# Heavy and light chain variants of an antibody Fv against a Phormidium DUF488 family protein

The target was a DUF488 family protein from Phormidium, possibly one domain of it. The binder was an antibody Fv, a heavy and a light variable domain. Every structure and binding effect described here was computed; none was measured in a laboratory. Residues are numbered sequentially along each chain shown, not by an antibody scheme.

Target sequence: MSLRIQTSCYSKVPPSPRAICISRGMPRGKQYKRYWPLAPGPWFKSVDQDEYRRRYFAQLNQLDPVEVLCDLFELTGQLDPILLCYEPPGQFCHRRLFAEWINAQCPSWEIPEMK

Starting design: VH: QVQLQQSGPGLVKPSGTLSLTCAVSGASSTGYYFLSWVRQSPGRGLEWIGGIDYSLTTYYSPSLKSRVTMSVDQPKNQFSLHLTSVTAADTAVYYCARADQLVQYWGQGTLVTVSS VL: DIQLTQSPSSLSVSVGDRVTITCRASQALRLYLAWYQQKPGKAPKLLLYAIDVLQSGVPSRFSGSGSGTDFTLTISSLQPEDFATYYCQHNHKISFFGGGTKVEIK

Computed backbone of the complex, before any changes:
């Protein structure tokens, strides 16, 4: 596939044309491109992991995934996006829930975490 | 599991109204979805007729817009197609479809013949 | 209105051939380009969406490419079950289908 999206964290990926913030906040002193529809809702600090998953998937289910992809590629100027949040690799975070949501609908489409 | 079942008459007189209904069962209805009608006449390819999104906004093919109406009966989980002033050119197999994000579901098709 | 012109309109091919079908749009489509397969007597089956993303259950011999107004569906090694008609589609609220490409197996 030529259409590739990856996930990573702010400690690994500095601001660049491919880098897109999908968290509610952004690292102090840095200016990433931002895509709000993939940021978790205001509930994100007040729920456990099970409820977080339920609410985040309900939020994603309101979106048209092709429109999301189109928006992300517009933001990067047609470069492969890297979706960013704070958590280091291996920790629970919504960037991996987005990958899971896409993969559940299209098993051949994997959105890898950058190594 | 999501299933789409089509119903409606297979024979319509010229100048009459073609009316079809698509019943949706097993769908999770709280997220983004798109409902549509597509037809295919003998010797022709696929032709998109129109659609309704989850917010109930309707979209119609520009070539059919003057003759087409679609509607949703939310309590019955059904959506319908009405095509007025039909001619022999409207003879086709009609398909209903539903898209839930990246997943599509199709009806089996209904042959509608416009004949005296 | 968006016009989608597919070429060729038909072709006869042998098992194992590489098949290439093109779709040209009257205006830029961004990512709103899909490909469908239809076998006789059956509803259309979505193969690819967003230009090059394979739908679940679609074999990896199918691939898509292109941008702007020019798009391609490729079957890397044709199989007997790939006998069908193929359609490109622009689908963003209002939708348009290409005229189709009939692939016949010799």
């Amino acid at each position: 596939m030529s259409l590739r999206i990856q996930t990573s964290c702010y400690s690994k990926v500095p601001p660049s044309p491919r880098a897109i913030c999908i968290s509610r906040g952004m690292p102090r002193g840095k200016q990433y491109k931002r895509y709000w529809p993939l940021a978790p809702g205001p509930w994100f600090k007040s729920v456990d992991q099970d409820e977080y998953r339920r609410r985040y998937f309900a939020q994603l289910n309101q979106l048209d995934p092709v429109e999301v992809l189109c928006d992300l590629f517009e933001l990067t100027g047609q470069l492969d996006p890297i979706l960013l949040c704070y958590e280091p690799p291996g920790q629970f975070c919504h960037r991996r829930l987005f990958a899971e949501w896409i993969n559940a609908q299209c098993p051949s489409w994997e959105i890898p975490e950058m190594k | 599991q999501v299933q789409l079942q089509q119903s409606g008459p297979g024979l319509v007189k010229p100048s009459g109204t073609l009316s079809l209904t698509c019943a949706v069962s097993g769908a999770s209805s709280t997220g983004y979805y798109f409902l549509s009608w597509v037809r295919q006449s003998p010797g022709r390819g696929l032709e998109w007729i129109g659609g309704i999104d989850y917010s109930l906004t309707t979209y119609y093919s520009p070539s059919l817009k003057s003759r087409v109406t679609m509607s949703v009966d939310q309590p019955k989980n059904q959506f319908s197609l009405h095509l007025t002033s039909v001619t022999a050119a409207d003879t086709a197999v009609y398909y209903c479809a539903r898209a839930d994000q990246l997943v599509q579901y199709w009806g089996q098709g209904t042959l509608v013949t416009v004949s005296s | 209105d968006i016009q989608l012109t597919q070429s060729p309109s038909s072709l006869s091919v042998s098992v194992g051939d590489r098949v290439t079908i093109t779709c040209r749009a009257s205006q830029a489509l961004r990512l709103y380009l899909a490909w469908y397969q239809q076998k006789p007597g059956k509803a259309p089956k979505l193969l690819l969406y967003a230009i090059d993303v394979l739908q679940s259950g679609v074999p990896s011999r199918f691939s898509g490419s292109g941008s702007g107004t020019d798009f391609t569906l490729t079957i890397s090694s044709l199989q007997p079950e790939d006998f069908a008609t193929y359609y490109c589609q622009h689908n963003h609220k209002i939708s348009f289908f290409g005229g189709g490409t009939k692939v016949e197996i010799k």

In the starting model, the heavy chain covered target residues Asn61 to Pro65. Heavy Tyr32 lay against target Gln62, Leu63 and Asp64, and its backbone hydrogen-bonded to the backbone of target Asn61. The side chain of heavy Gln101 hydrogen-bonded to the backbone of target Asn61 and Leu63, while heavy Leu102 sat against target Pro65 and Gln105. On the light chain, Leu31 and Tyr32 covered a greasy patch around target Val66, Leu69 and Cys70, and Arg30 formed a salt bridge with target Glu74. Light Asp52, Val53, Leu54 and Ser56 reached the target's two ends, near Ser2 and from Cys106 to Trp109. This design was the first parent.

## 1. Light Ser56Asp

Per the model, binding after light Ser56Asp moved downward relative to the parent, which was kept. Ser56, in CDR-L2, had rested against target Pro107; Asp56 held no lasting contact. A likely reason is that proline offers nothing to balance a negative charge. Contacts also shifted elsewhere: heavy Gln101 lost target Pro65, and light Leu31 gained target Trp109.

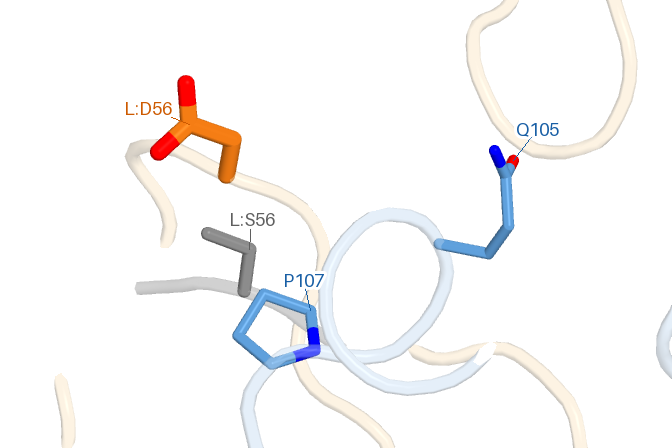
Close-up of light Ser56Asp, with the old side chain gray, the new one orange, and target residues Gln105 and Pro107 blue. Each close-up shows one of several predicted models, with close polar atoms joined by dashes; some don't hold up in repeat predictions, and the text doesn't count them.

## 2. Light Tyr49Arg

The computed result for light Tyr49Arg was about unaltered binding to the target, so the parent stayed. This framework residue had only grazed target Val66 and Cys106, and Arg49 only grazed Asp64 and Val66. With so little contact before or after, a small effect is unsurprising, even though arginine brought a positive charge near Asp64.

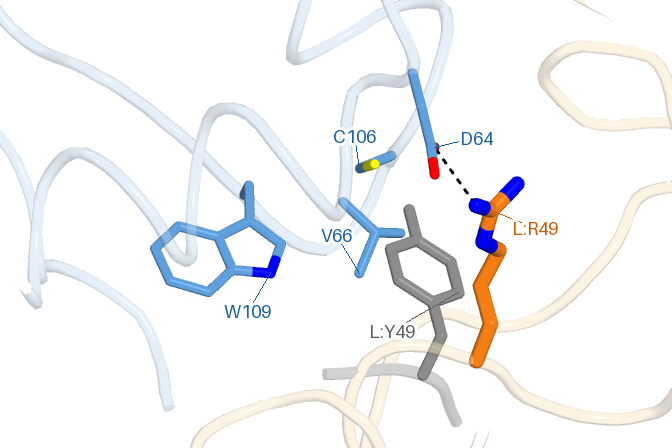
Close-up of light Tyr49Arg, with target residues Asp64, Val66, Cys106 and Trp109.

## 3. Heavy Gln101His

The heavy Gln101His variant was predicted to bind the target more tightly than the parent, and it became the new parent. Gln101, in CDR-H3, had used its side chain to hydrogen-bond to the backbone of target Asn61 and Leu63. His101 kept both bonds and the contacts with Asn61 and Pro65, and added Trp101 and Gln105. The gain may come from histidine being both polar and aromatic, so that it could bond and also lie against a tryptophan.

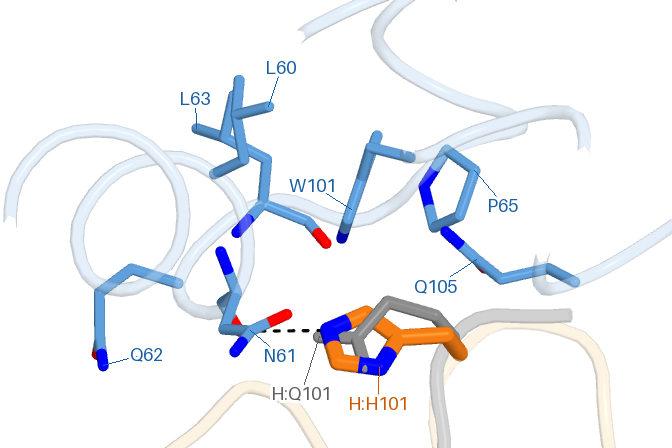
Close-up of heavy Gln101His, with target residues Leu60, Asn61, Gln62, Leu63, Pro65, Trp101 and Gln105.

## 4. Heavy Tyr32Gln

Applied to this binder, heavy Tyr32Gln was predicted to be strongly detrimental to binding the target, and the parent was kept. Tyr32, in CDR-H1, had spread over target Gln62, Leu63 and Asp64. With Gln32 the model could not place the binder reliably, so there are no new contacts to compare. Glutamine lacks the aromatic ring, which probably supplied much of this contact.

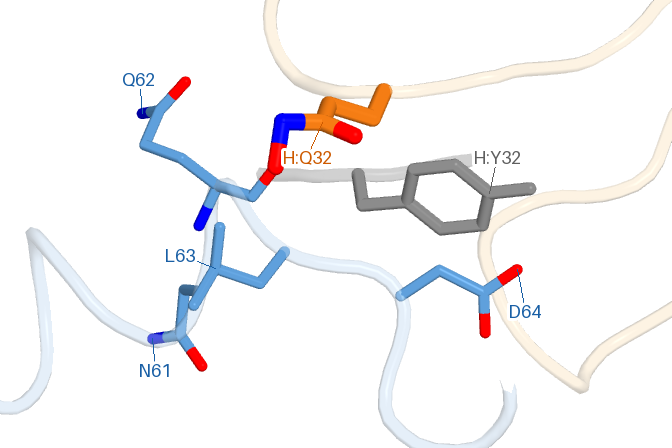
Close-up of heavy Tyr32Gln, with target residues Asn61, Gln62, Leu63 and Asp64.

## 5. Heavy His101Val

Per the model, binding after heavy His101Val moved far downward relative to the parent, which stayed in place. His101 had bonded to the backbone of target Asn61 and Leu63 and touched Pro65, Trp101 and Gln105. No dependable placement came back for Val101. Valine's side chain cannot hydrogen-bond, which may be why the replacement cost so much.

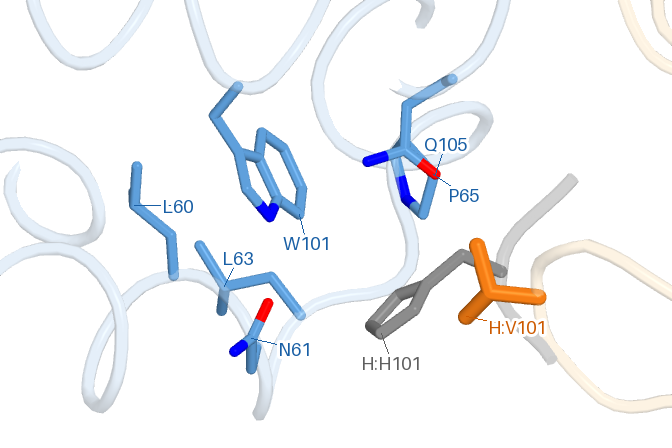
Close-up of heavy His101Val, with target residues Leu60, Asn61, Leu63, Pro65, Trp101 and Gln105.

## 6. Heavy His101Trp

The computed result for heavy His101Trp was much weaker binding to the target, and the parent was retained. Trp101 still bonded to the backbone of target Asn61 and touched Asn61, Pro65, Trp101 and Gln105, but the bond to Leu63 was gone. That single loss hardly accounts for so large a drop. Tryptophan's bulk may have been a poor fit, though the contacts do not show it.

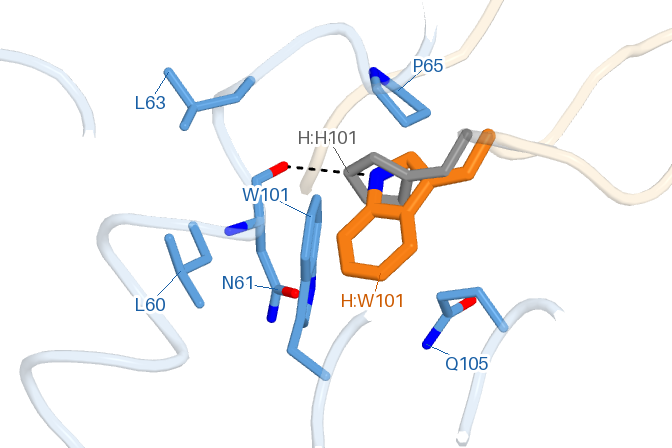
Close-up of heavy His101Trp, with target residues Leu60, Asn61, Leu63, Pro65, Trp101 and Gln105.

## 7. Heavy Gly31Ala

The heavy Gly31Ala variant was predicted to bind the target less tightly than the parent, which was kept. Gly31, in CDR-H1, had made slight contact with target Asn61 and Gln62; Ala31 made slight contact with Asn61 alone. The added methyl group is small, but it may have been unwelcome so close to the target.

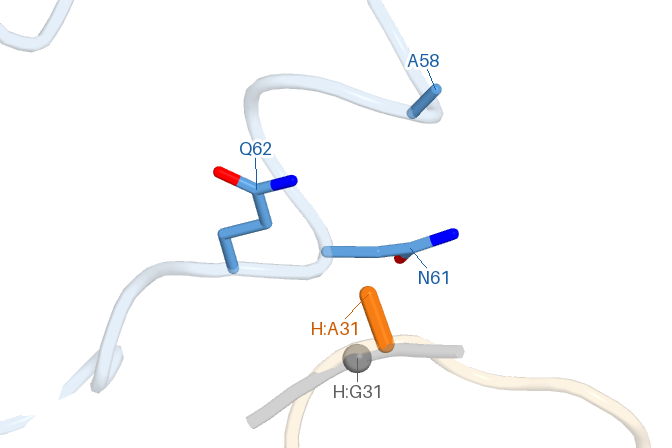
Close-up of heavy Gly31Ala, with target residues Ala58, Asn61 and Gln62.

## 8. Heavy Thr30Val

Applied to this binder, heavy Thr30Val was predicted to be strongly detrimental to binding the target, so the parent remained. Thr30, in CDR-H1, had hydrogen-bonded to target Gln62 through its backbone, which the replacement left in place. The model gave no trustworthy position for Val30. Valine is close to threonine in size but lacks the hydroxyl group; the contacts do not explain why that mattered so much.

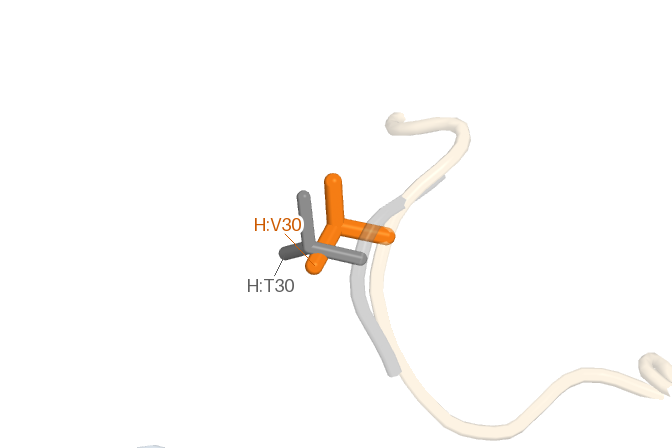
Close-up of heavy Thr30Val, where no target residue is close enough to be drawn.

## 9. Heavy Tyr32Glu

Per the model, binding after heavy Tyr32Glu moved far downward relative to the parent, which was kept. Tyr32 had covered target Gln62, Leu63 and Asp64, and the variant could not be placed reliably. Like glutamine, glutamate lacks the aromatic ring; it also brings a negative charge towards the negative Asp64, a probable further handicap.

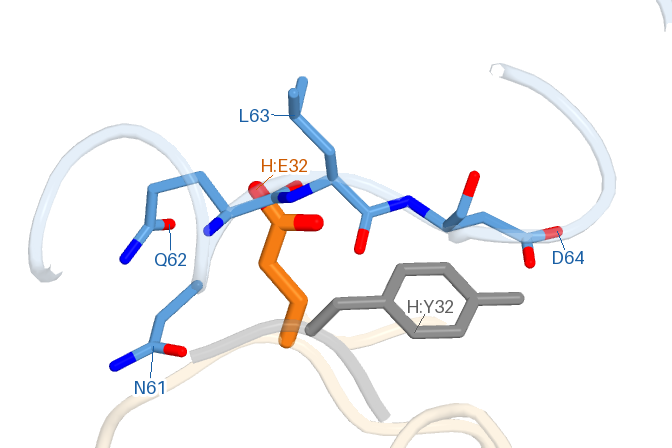
Close-up of heavy Tyr32Glu, laid onto the earlier design's pose, with target residues Asn61, Gln62, Leu63 and Asp64.

## 10. Light Leu31Val

The computed result for light Leu31Val was much weaker binding to the target, and the parent stayed. Leu31, in CDR-L1, had nestled against target Leu3, Leu69 and Cys70. Val31 had no reliable placement. Valine is just as greasy but shorter, so it may have filled this patch less well.

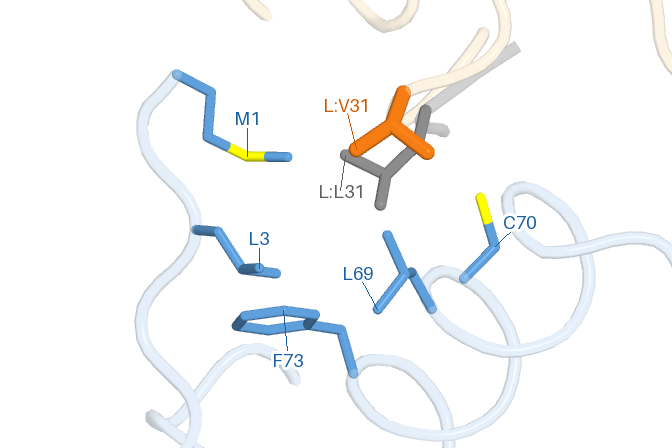
Close-up of light Leu31Val, with target residues Met1, Leu3, Leu69, Cys70 and Phe73.

## 11. Heavy Tyr54Leu

The heavy Tyr54Leu variant was predicted to bind the target about as well as the parent, which was not replaced. Tyr54, in CDR-H2, had used its side chain to hydrogen-bond to the backbone of target Gln62. Leu54 cannot make that bond and only brushed Gln62. The bond was therefore probably worth little in this setting.

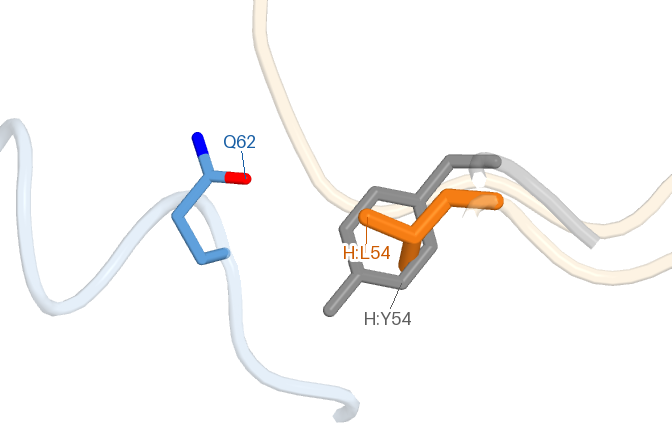
Close-up of heavy Tyr54Leu, with target residue Gln62.

## 12. Heavy Tyr54Asn

Applied to this binder, heavy Tyr54Asn was predicted to be beneficial for binding the target, and it became the new parent, alongside His101. Yet Asn54 only skimmed target Gln62, where Tyr54 had hydrogen-bonded to its backbone. The one recorded gain was distant, with light Asp52 now touching target Ser2. These contacts do not explain the improvement.

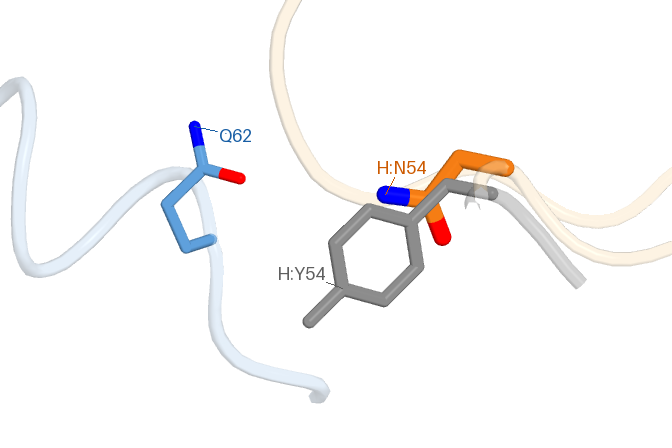
Close-up of heavy Tyr54Asn, with target residue Gln62.

## 13. Light Leu54Trp

Per the model, binding after light Leu54Trp moved neither clearly up nor down relative to the parent, which was kept. Leu54, in CDR-L2, had grazed target Cys106 and Ser108. The larger Trp54 lay against target Met1 instead, while light Leu31 lost target Leu3. The new contact and the lost one may have roughly offset each other.

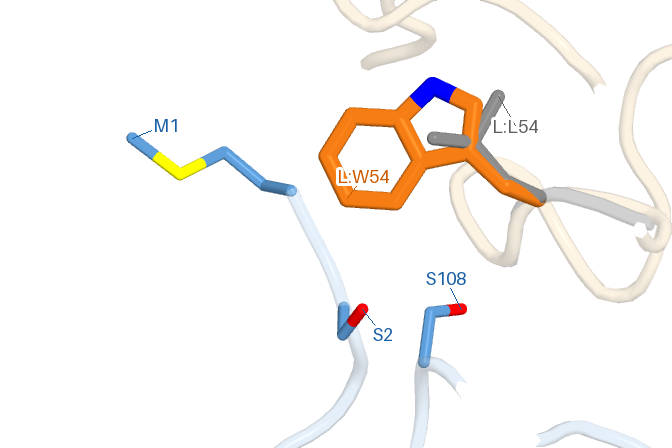
Close-up of light Leu54Trp, with target residues Met1, Ser2 and Ser108.

## 14. Heavy His101Asn

The computed result for heavy His101Asn was much weaker binding to the target, and the parent stayed. In this parent, His101 bonded to the backbone of target Asn61 and touched Asn61, Pro65, Trp101 and Gln105. Asn101 kept only Pro65 and Gln105. Asparagine is polar but smaller and not aromatic, so it probably could not cover the same ground.

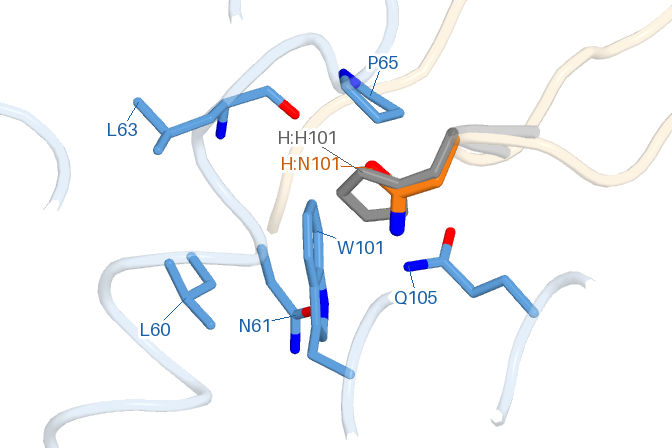
Close-up of heavy His101Asn, with target residues Leu60, Asn61, Leu63, Pro65, Trp101 and Gln105.

## 15. Heavy Gly31Ser

The heavy Gly31Ser variant was predicted to bind the target less tightly than the parent, which was kept. On paper it gained: Ser31 sat against target Asn61, and the backbone of heavy Thr30 hydrogen-bonded to Gln62. The contacts therefore do not explain the loss, though, as with alanine, a side chain at this spot may simply have been unwelcome.

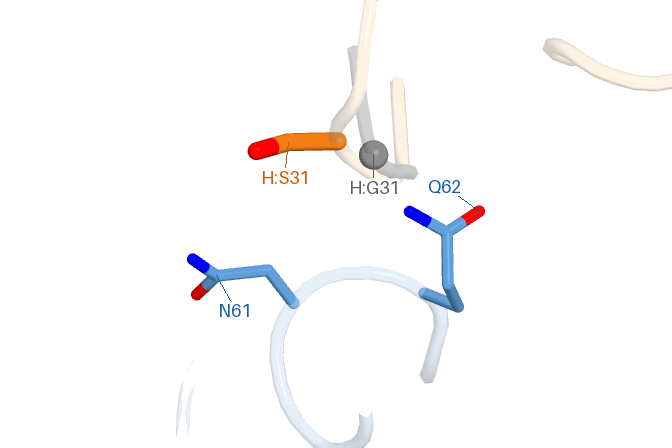
Close-up of heavy Gly31Ser, with target residues Asn61 and Gln62.

## 16. Heavy His101Gly

Applied to this binder, heavy His101Gly was predicted to be strongly detrimental to binding the target, and the parent remained. Gly101 kept no lasting contact, as expected without a side chain. Heavy Tyr32 lost its bond to target Asp64, and heavy Leu102 its backbone bond to Gln105. A new salt bridge between light Lys93 and target Glu67 did not make up for this.

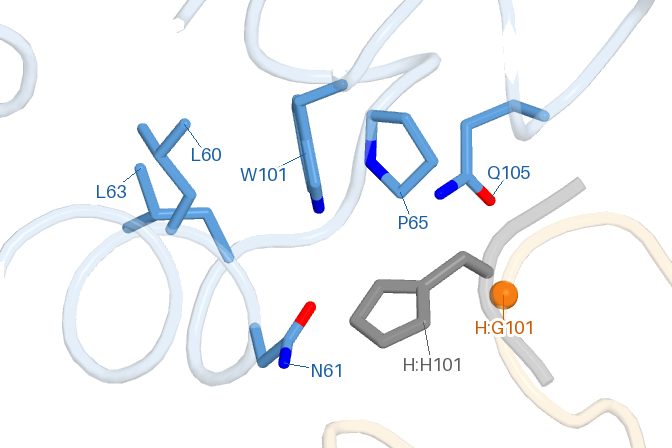
Close-up of heavy His101Gly, with target residues Leu60, Asn61, Leu63, Pro65, Trp101 and Gln105.

## 17. Heavy Ala99Arg

Per the model, binding after heavy Ala99Arg moved upward relative to the parent, and the variant took its place. Ala99, in CDR-H3, had no lasting target contact; Arg99 just reached target Asp64, whose opposite charge may have helped. Heavy Leu102 and light Ala50 also gained target Trp109, while His101 lost Trp101, so the source of the gain is uncertain.

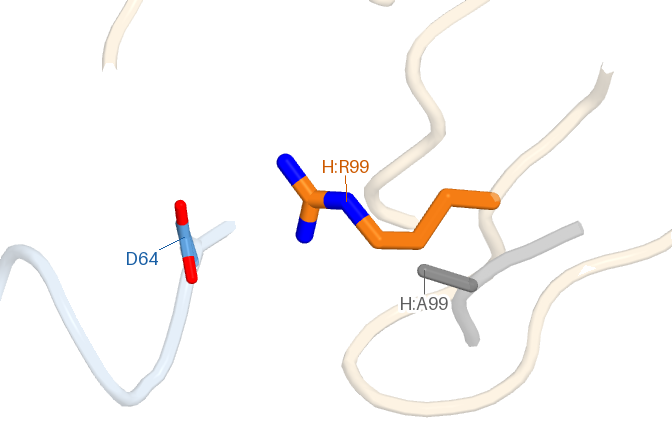
Close-up of heavy Ala99Arg, with target residue Asp64.

## The final design

The best design carried three heavy-chain replacements: Gln101His, Tyr54Asn and Ala99Arg. Its predicted binding was far better than that of the starting design, and the model placed its interface with confidence. In this model, Asn54 did hydrogen-bond to the backbone of target Gln62, and His101 bonded to the backbone of both Asn61 and Leu63.

Final design: VH: QVQLQQSGPGLVKPSGTLSLTCAVSGASSTGYYFLSWVRQSPGRGLEWIGGIDNSLTTYYSPSLKSRVTMSVDQPKNQFSLHLTSVTAADTAVYYCARRDHLVQYWGQGTLVTVSS VL: DIQLTQSPSSLSVSVGDRVTITCRASQALRLYLAWYQQKPGKAPKLLLYAIDVLQSGVPSRFSGSGSGTDFTLTISSLQPEDFATYYCQHNHKISFFGGGTKVEIK

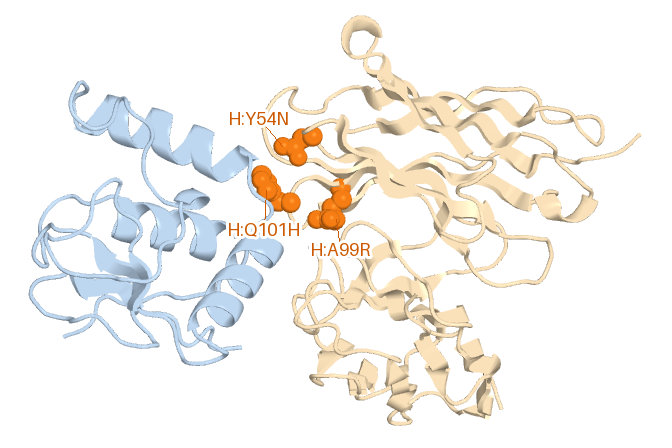
The whole final complex, with the target pale blue, the binder pale orange, and the side chains that differ from the start shown as orange spheres.

## What this target wants from a binder

The predictions favor a heavy chain that grips target Asn61 to Pro65. Position 101 was the most thoroughly tested. It favored histidine, a mid-sized, polar, aromatic side chain; glutamine was second best, and valine, tryptophan, asparagine and glycine were all far worse. Position 32 favored tyrosine over glutamine or glutamate, and position 30 favored threonine over valine.

Heavy position 31 favored glycine, since even alanine or serine cost predicted binding. Position 54 was more forgiving: leucine matched tyrosine, and asparagine did better for reasons the contacts leave open. An arginine at position 99, near target Asp64, was also favored.

On the light chain, position 31 favored leucine over the shorter valine against the target's greasy patch. Positions 49 and 54 tolerated the single replacement tried at each. At position 56, beside target Pro107, the predictions advise against aspartate. Light Arg30, paired with target Glu74, and light Tyr32 kept their main contacts in the final model, but neither was varied, so their importance remains an inference.